Changing a nanobody against the protease Prp

The target is the ribosomal processing cysteine protease Prp from Alicyclobacillaceae.

Target sequence: MIKVQVFRNPQGRIERFRVDGHAGFADYGNDIVCAAVSVLIQNGVNSIEALLGVSLPAVSREGLVDCKIPVLPADESDRVQLLLESMLYGLRSLAEEYPKHVSFADNVRQV

Starting nanobody, numbered sequentially along the chain: QVQLQESGGGLVQPGGSLRLSCSASGSGFSLKVLGWYRQALGKQRELVANIYPGGKTKYIDSVKGRFTISRDNAKNMVYLQMNSLKPEDTAVYFCNARRLWVIDSDDPRDYWGQGTQVTVSS

Backbone model:
Amino acid sequence: MIKVQVFRNPQGRIERFRVDGHAGFADYGNDIVCAAVSVLIQNGVNSIEALLGVSLPAVSREGLVDCKIPVLPADESDRVQLLLESMLYGLRSLAEEYPKHVSFADNVRQV
Amino acid sequence: QVQLQESGGGLVQPGGSLRLSCSASGSGFSLKVLGWYRQALGKQRELVANIYPGGKTKYIDSVKGRFTISRDNAKNMVYLQMNSLKPEDTAVYFCNARRLWVIDSDDPRDYWGQGTQVTVSS
């Protein structure tokens, strides 16, 4: 089971995302779901840097991906948020299509 | 694998200009974030400028308006045009290429050239 967690501030903006269980799933070889999760995450992080010039501090090891979103100027933040929402739309779609393989949790921090 | 070779360094008087060039070998040049870093004697290597695949550029404050980074994806070249040079710009300048982030990769993200000396002195 790949577990996707999104953490939002009280205004609903993404502060962090975390993906667990990726490596354990990859050990079974040609799993299409694991590959799809990997591509969505890598494209999300890489396209933000390539298109917007924003380097996200994504950490990965042993099937864990963890990324805290840095504080950014308003217009830059809006563009980063849009690309992150695009990535999350894809991950949520996988969780809907493959509920036995991917779970998606969206968490809003309380003030 | 990426191999980088800088050229164009030298001795110049304050107010002068130099153009640094860096040729890259290997595949995927157009997907890489390219940059110039510099290291002055006794100091740590610092970023000078980046150019991103989408065309965006970023500079440290001390070089804004004086330095211009550019790339030529057809020739696998990145350039640094340095105008209005000051003694404090004296350093070894390094070309950098940063590959895409890959989940759980052990490979280094950053590739470096050998460096080229820029000396600004009267």
């Amino acid at each position: 089971m790949i577990k996707v967690q999104v953490f939002r501030n009280p205004q609903g903006r993404i502060e962090r995302f975390r993906v667990d269980g990726h490596a354990g799933f990859a050990d079974y070889g040609n799993d299409i779901v694991c590959a799809a999760v990997s591509v969505l995450i890598q494209n999300g992080v890489n396209s933000i840097e390539a298109l917007l010039g924003v380097s996200l501090p994504a950490v990965s090891r042993e099937g864990l991906v963890d990324c805290k979103i840095p504080v950014l100027p308003a217009d830059e933040s809006d563009r980063v948020q849009l690309l992150l929402e695009s990535m999350l739309y894809g991950l949520r779609s996988l969780a809907e299509e493959y509920p036995k393989h991917v779970s998606f949790a969206d968490n809003v921090r309380q003030v | 694998q990426v191999q980088l070779q800088e050229s164009g360094g030298g001795l110049v008087q304050p107010g002068g200009s130099l153009r640094l060039s860096c040729s890259a070998s290997g595949s995927g040049f157009s997907l890489k974030v390219l940059g110039w870093y510099r290291q002055a004697l006794g100091k740590q290597r610092e970023l000078v400028a980046n150019i991103y695949p989408g065309g965006k550029t970023k500079y440290i404050d001390s070089v804004k308006g004086r330095f211009t980074i550019s790339r030529d994806n057809a020739k696998n070249m990145v350039y640094l045009q340095m105008n209005s040079l000051k003694p404090e710009d004296t350093a070894v300048y390094f070309c950098n290429a940063r590959r895409l982030w890959v989940i759980d990769s052990d490979d280094p993200r950053d590739y470096w050239g050998q460096g080229t000396q820029v000396t600004v002195s009267s």

All structures and binding effects here are predicted by computation, not measured.

The first variant, W101->L, probably binds more loosely than the running best, which is the starting design. In the binder's CDR3 loop, W101 rests against target I41, Q42, V45, A58 and V65, a mostly hydrophobic patch spanning helix and strand. Leucine keeps the backbone hydrogen bond to target N46, but its side chain reaches only V45. It seems too small to cover this surface, and tryptophan stays.

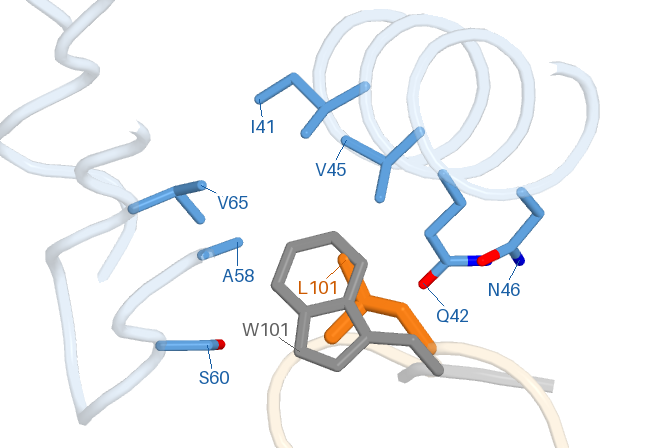
W101->L beside target I41, Q42, V45, A58 and V65, with the old side chain gray, the new one orange and the target's residues blue. Throughout, dashed lines are the polar contacts of just the one model drawn; some don't hold up in repeat predictions, and the text doesn't count them.

The affinity of the variant with Y52->L and R98->Y is estimated to be far below that of the running best. Both binder residues originally meet target E49, Y52 by packing from CDR2 and R98 through a salt bridge from CDR3. Leucine touches only target G53, and the new tyrosine lies against E49 with no charge to offer. Nearby hydrogen bonds from CDR2 also disappear. Either change could be responsible, and neither is kept.

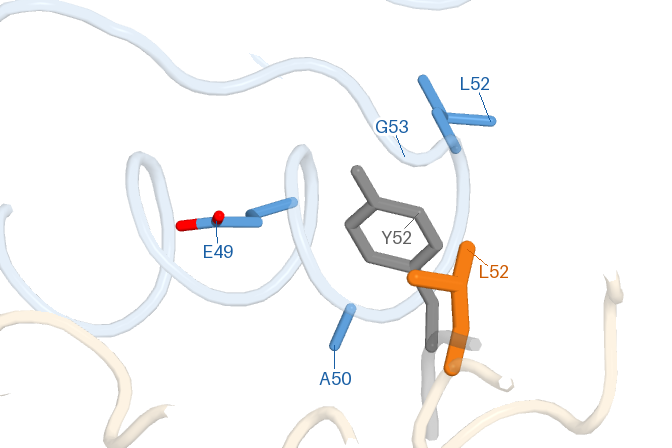
Y52->L with target E49, A50, L52 and G53.

Next come G54->V and K58->I, both in CDR2, which together are predicted to reduce binding. Valine touches target L51 but gives up the backbone hydrogen bond from binder G54 to target A50. Isoleucine only grazes target G53, whereas lysine bonds to its backbone and pairs with target E76. Trading polar partners for a little hydrophobic contact looks unfavorable, though the two effects cannot be separated. Both changes are dropped.

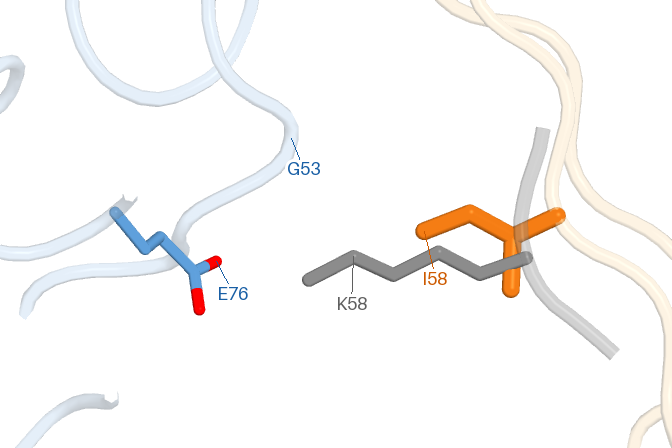
K58->I with target G53 and E76.

For I103->V, the expected effect on affinity is detrimental. Binder I103 in CDR3 nestles among target H22, S38, I41, Q42 and V65. Valine, one carbon shorter, keeps the backbone hydrogen bond to Q42 and packs against that residue alone. The pocket is probably left underfilled, so isoleucine remains.

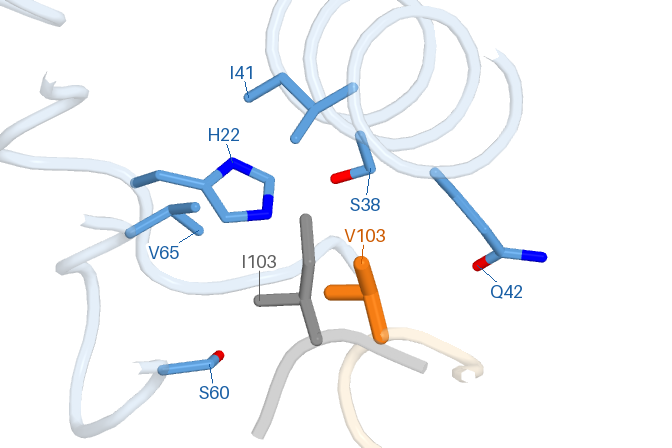
I103->V among target H22, S38, I41, Q42 and V65.

Combining L100->I with W101->Y gives a variant that is probably much looser than the running best. Binder I100 adds target A50 to leucine's contact with N46, but Y101 touches only Q42, losing the hydrophobic patch and the backbone bond to N46. The whole binder shifts on the target. An aromatic ring at 101 is not enough in this pairing, although the change next door may contribute. Neither is carried forward.

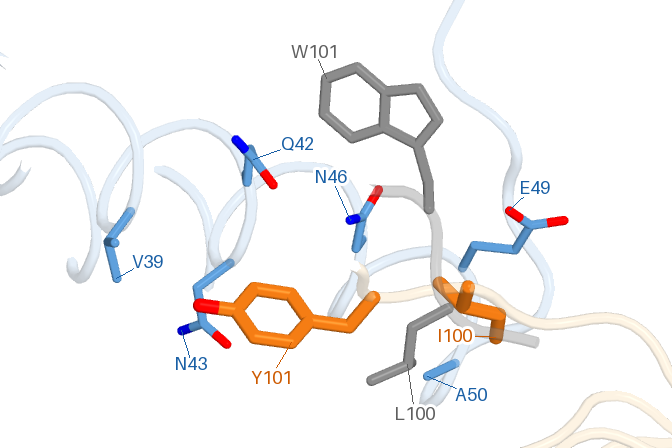
W101->Y and L100->I near target Q42, N46, E49 and A50, with the old binder laid onto the new pose.

The R98->K variant's affinity is estimated to be close to that of the running best. Lysine forms the same salt bridge to target E49 as arginine, which suggests that either positive side chain can serve. With no clear gain, R98 stays.

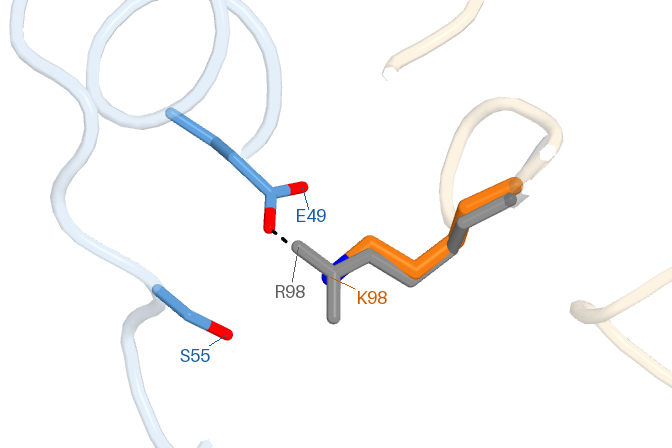
R98->K with target E49 and S55.

G54->L is predicted to do essentially nothing to binding. Leucine loses the backbone bond to target A50 but lies against A50 and L51, while binder Y52 gains a hydrogen bond to the backbone of target G53. The gains and the loss plausibly cancel. Glycine is retained, though the position evidently has room for a side chain.

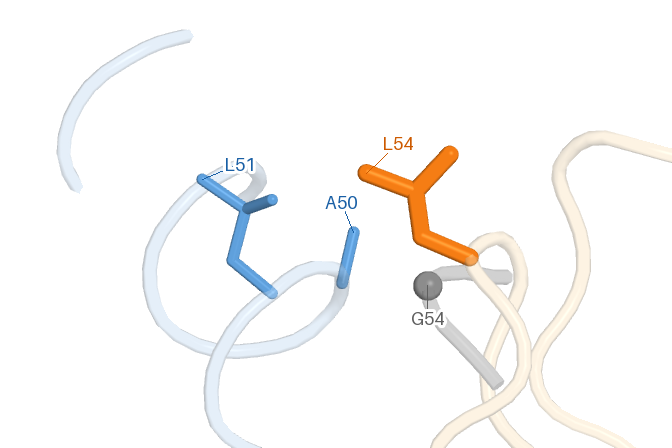
G54->L beside target A50 and L51.

The expected effect of Y52->N is strongly detrimental. Asparagine bonds to the backbone of target A50, but the tyrosine's packing against target E49 and G53 is gone. Its neighbors suffer too: binder G54 loses its bond to A50, and binder K58 its salt bridge to target E76. The broad ring probably helps seat all of CDR2, which fits the earlier variant containing Y52->L. Tyrosine stays.

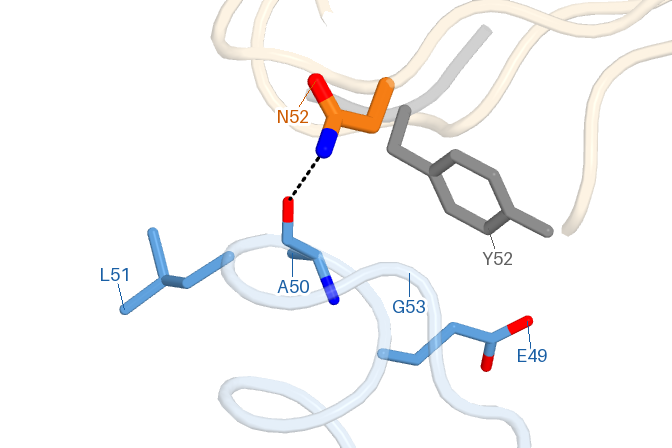
Y52->N with target E49, A50, L51 and G53.

The pair G54->K and I103->V is probably looser than the running best. Lysine exchanges the backbone bond to target A50 for contact with L51. Valine this time reaches target H22, Q42 and V65, but still misses S38 and I41. Since I103->V alone is already predicted to weaken binding, little can be concluded about the lysine. Both are set aside.

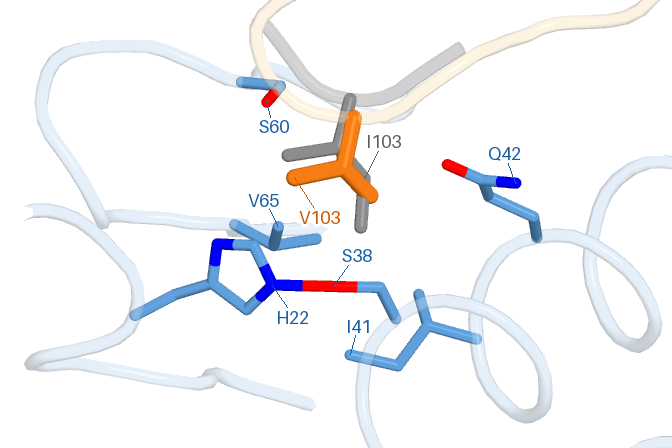
I103->V with target H22, S38, I41, Q42 and V65.

With G54->A, estimated affinity stays near that of the running best. Alanine preserves the backbone bond to target A50 and rests its methyl group on L51. That added contact is apparently too small to matter, and the change is not adopted.

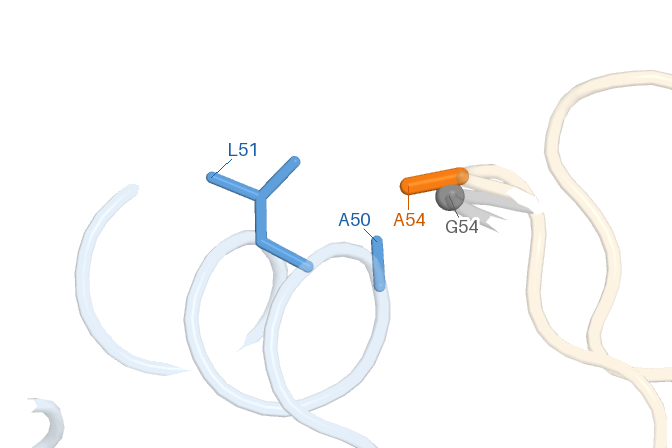
G54->A beside target A50 and L51.

The prediction for D104->V is reduced binding. Binder D104, in CDR3, hydrogen bonds with target S60 and the backbones of R61 and G63, where a strand runs into a turn. A carboxylate suits the exposed backbone amide groups typical of such turns. Valine's side chain cannot accept hydrogen bonds, and the residue makes no lasting contact with the target. Aspartate remains.

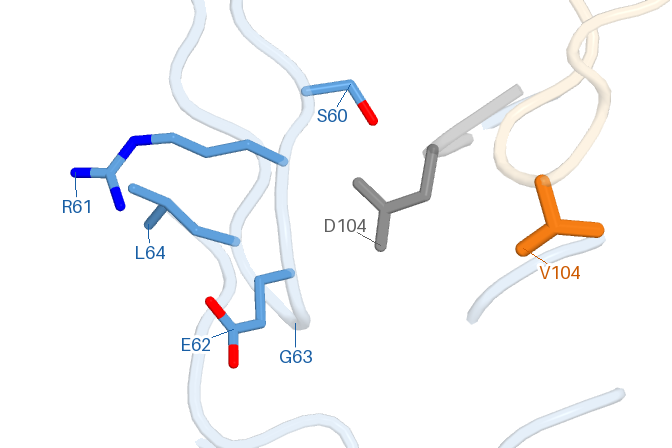
D104->V beside the target stretch from S60 to L64.

For G54->P with I103->L, the expected effect on affinity is severely detrimental. Proline touches target A50 and L51, but has no backbone amide hydrogen to donate, and the bond to A50 is lost. Leucine, isoleucine's size but branched differently, keeps target S38 and Q42 while losing H22, I41 and V65. A constrained CDR2 and a poorly matched pocket could each contribute. Neither change is kept.

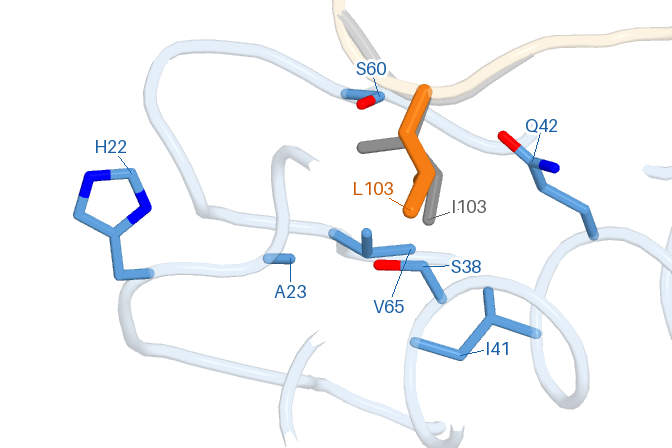
I103->L among target H22, S38, I41, Q42 and V65.

V102->K is probably tighter than the running best. This CDR3 position only brushes target Q42 and S60, with either side chain. Elsewhere, binder L100 gains contact with target E49, while binder V33 and R109 lose theirs and binder K58 loses its salt bridge to target E76. These contacts do not explain the improvement. The V102->K variant becomes the running best.

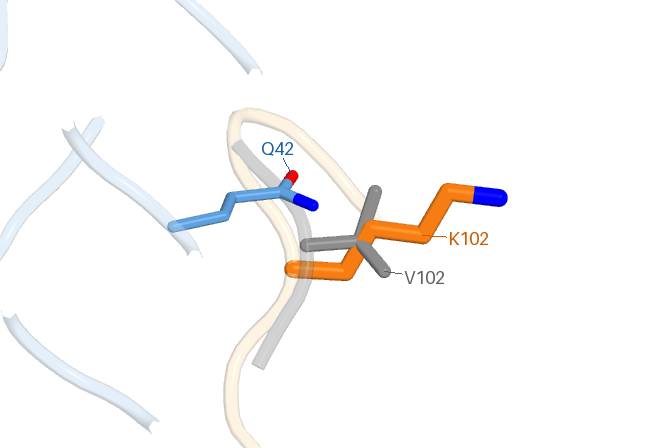
V102->K near target Q42.

On that background, the L100->F variant's affinity is estimated to be about the same as that of the running best. Binder L100 touches target N46 and E49, whereas phenylalanine touches only N46. Binder D104 gains backbone partners in the target's turn, but with no net benefit. The larger ring seems to find nothing extra to cover, so leucine stays.

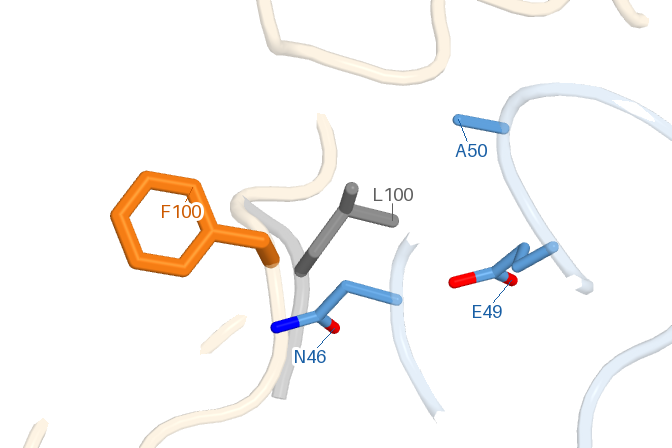
L100->F with target N46, E49 and A50.

Together, G54->S and L100->R are predicted to enhance binding. Serine keeps the backbone bond to target A50, adds another to the A50 backbone through its hydroxyl, and touches L51. Arginine lies against target N46, losing leucine's contact with E49 and forming no salt bridge. Binder K58 also regains its pairing with target E76. The serine's extra bond is an appealing explanation, but neither change is tested alone. Both join K102 in the new running best.

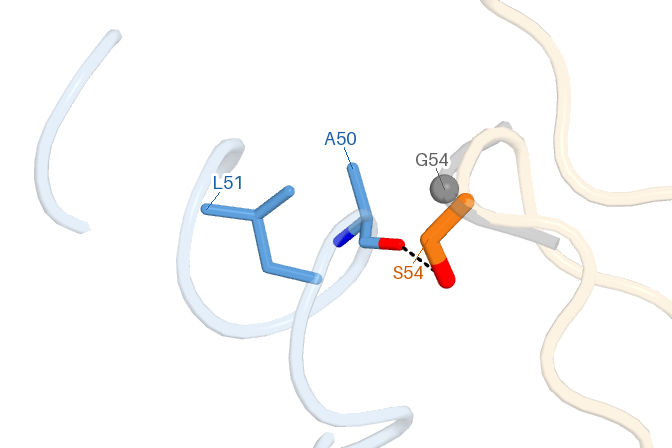
G54->S beside target A50 and L51.

The expected effect of D104->T is detrimental. In the running best, binder D104 bonds to target S60 and the backbones of R61, E62 and G63. Threonine loses this network and only skims target Q42. Taken with the valine variant, this suggests that the turn needs aspartate's charge or reach, which a hydroxyl does not replace. D104 is kept.

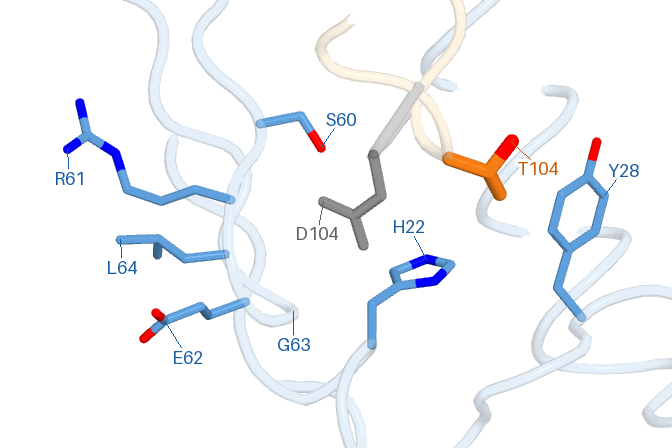
D104->T near target S60, R61, E62 and G63.

S54->N is probably looser than the running best. Asparagine touches target L51 and bonds to its backbone, but gives up serine's hydrogen bonds to A50. Serine's short reach seems better matched to this end of the target's helix, and it stays.

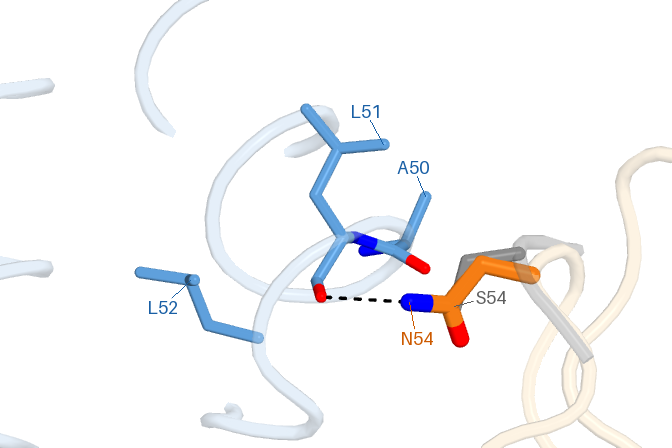
S54->N with target A50, L51 and L52.

With S54->F and W101->M, affinity is estimated to be lower than that of the running best. Phenylalanine lies against target A50 and L51 without serine's hydrogen bonds. Methionine keeps target Q42, V45 and the backbone bond to N46, but loses I41, A58 and V65. As with W101->L, binder D104 also slips away from target R61, hinting that tryptophan helps position the loop. The loss cannot be assigned to one change, and both are dropped.

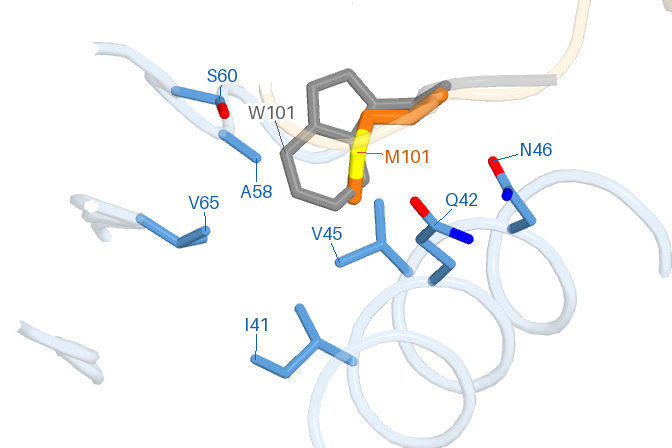
W101->M with target I41, Q42, V45, A58 and V65.

The best design overall carries G54->S, L100->R and V102->K. It is predicted to bind better than the starting nanobody, and its interface is modelled with confidence.

Final sequence: QVQLQESGGGLVQPGGSLRLSCSASGSGFSLKVLGWYRQALGKQRELVANIYPSGKTKYIDSVKGRFTISRDNAKNMVYLQMNSLKPEDTAVYFCNARRRWKIDSDDPRDYWGQGTQVTVSS

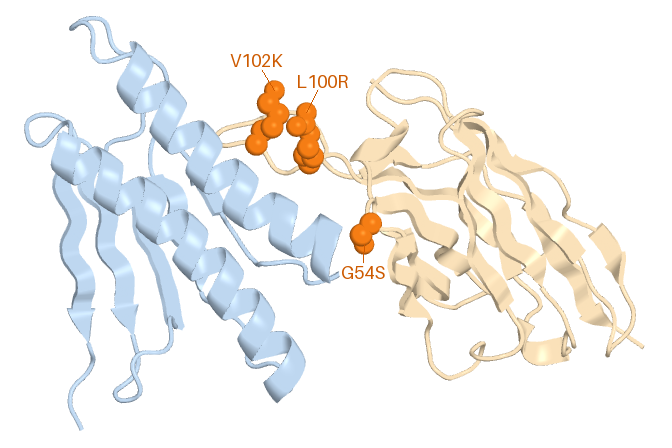
The whole final complex, with the target pale blue, the binder pale orange and the side chains that differ from the start as orange spheres.

Against this target, the predictions favor a CDR3 that fits closely: tryptophan at binder 101 to cover target I41, V45, A58 and V65, isoleucine at 103 to fill the pocket by target H22 and S38, and aspartate at 104 to bond with the turn from target S60 to G63. They also favor tyrosine at binder 52 against target E49 and G53, and a positive residue at 98, arginine or lysine, facing E49. Lysine at binder 58 is worth keeping near target E76, although it is never changed alone.

Binder positions 54, 100 and 102 offer more freedom. Serine at 54, bonding to target A50, is favored in combination with arginine at 100, and lysine at 102 is favored for reasons the contacts leave open. The predictions argue against smaller side chains at 52, 101 and 103, valine or threonine at 104, and asparagine in place of serine at 54. Extra hydrophobic bulk alone at 54 or 100 brings no predicted gain.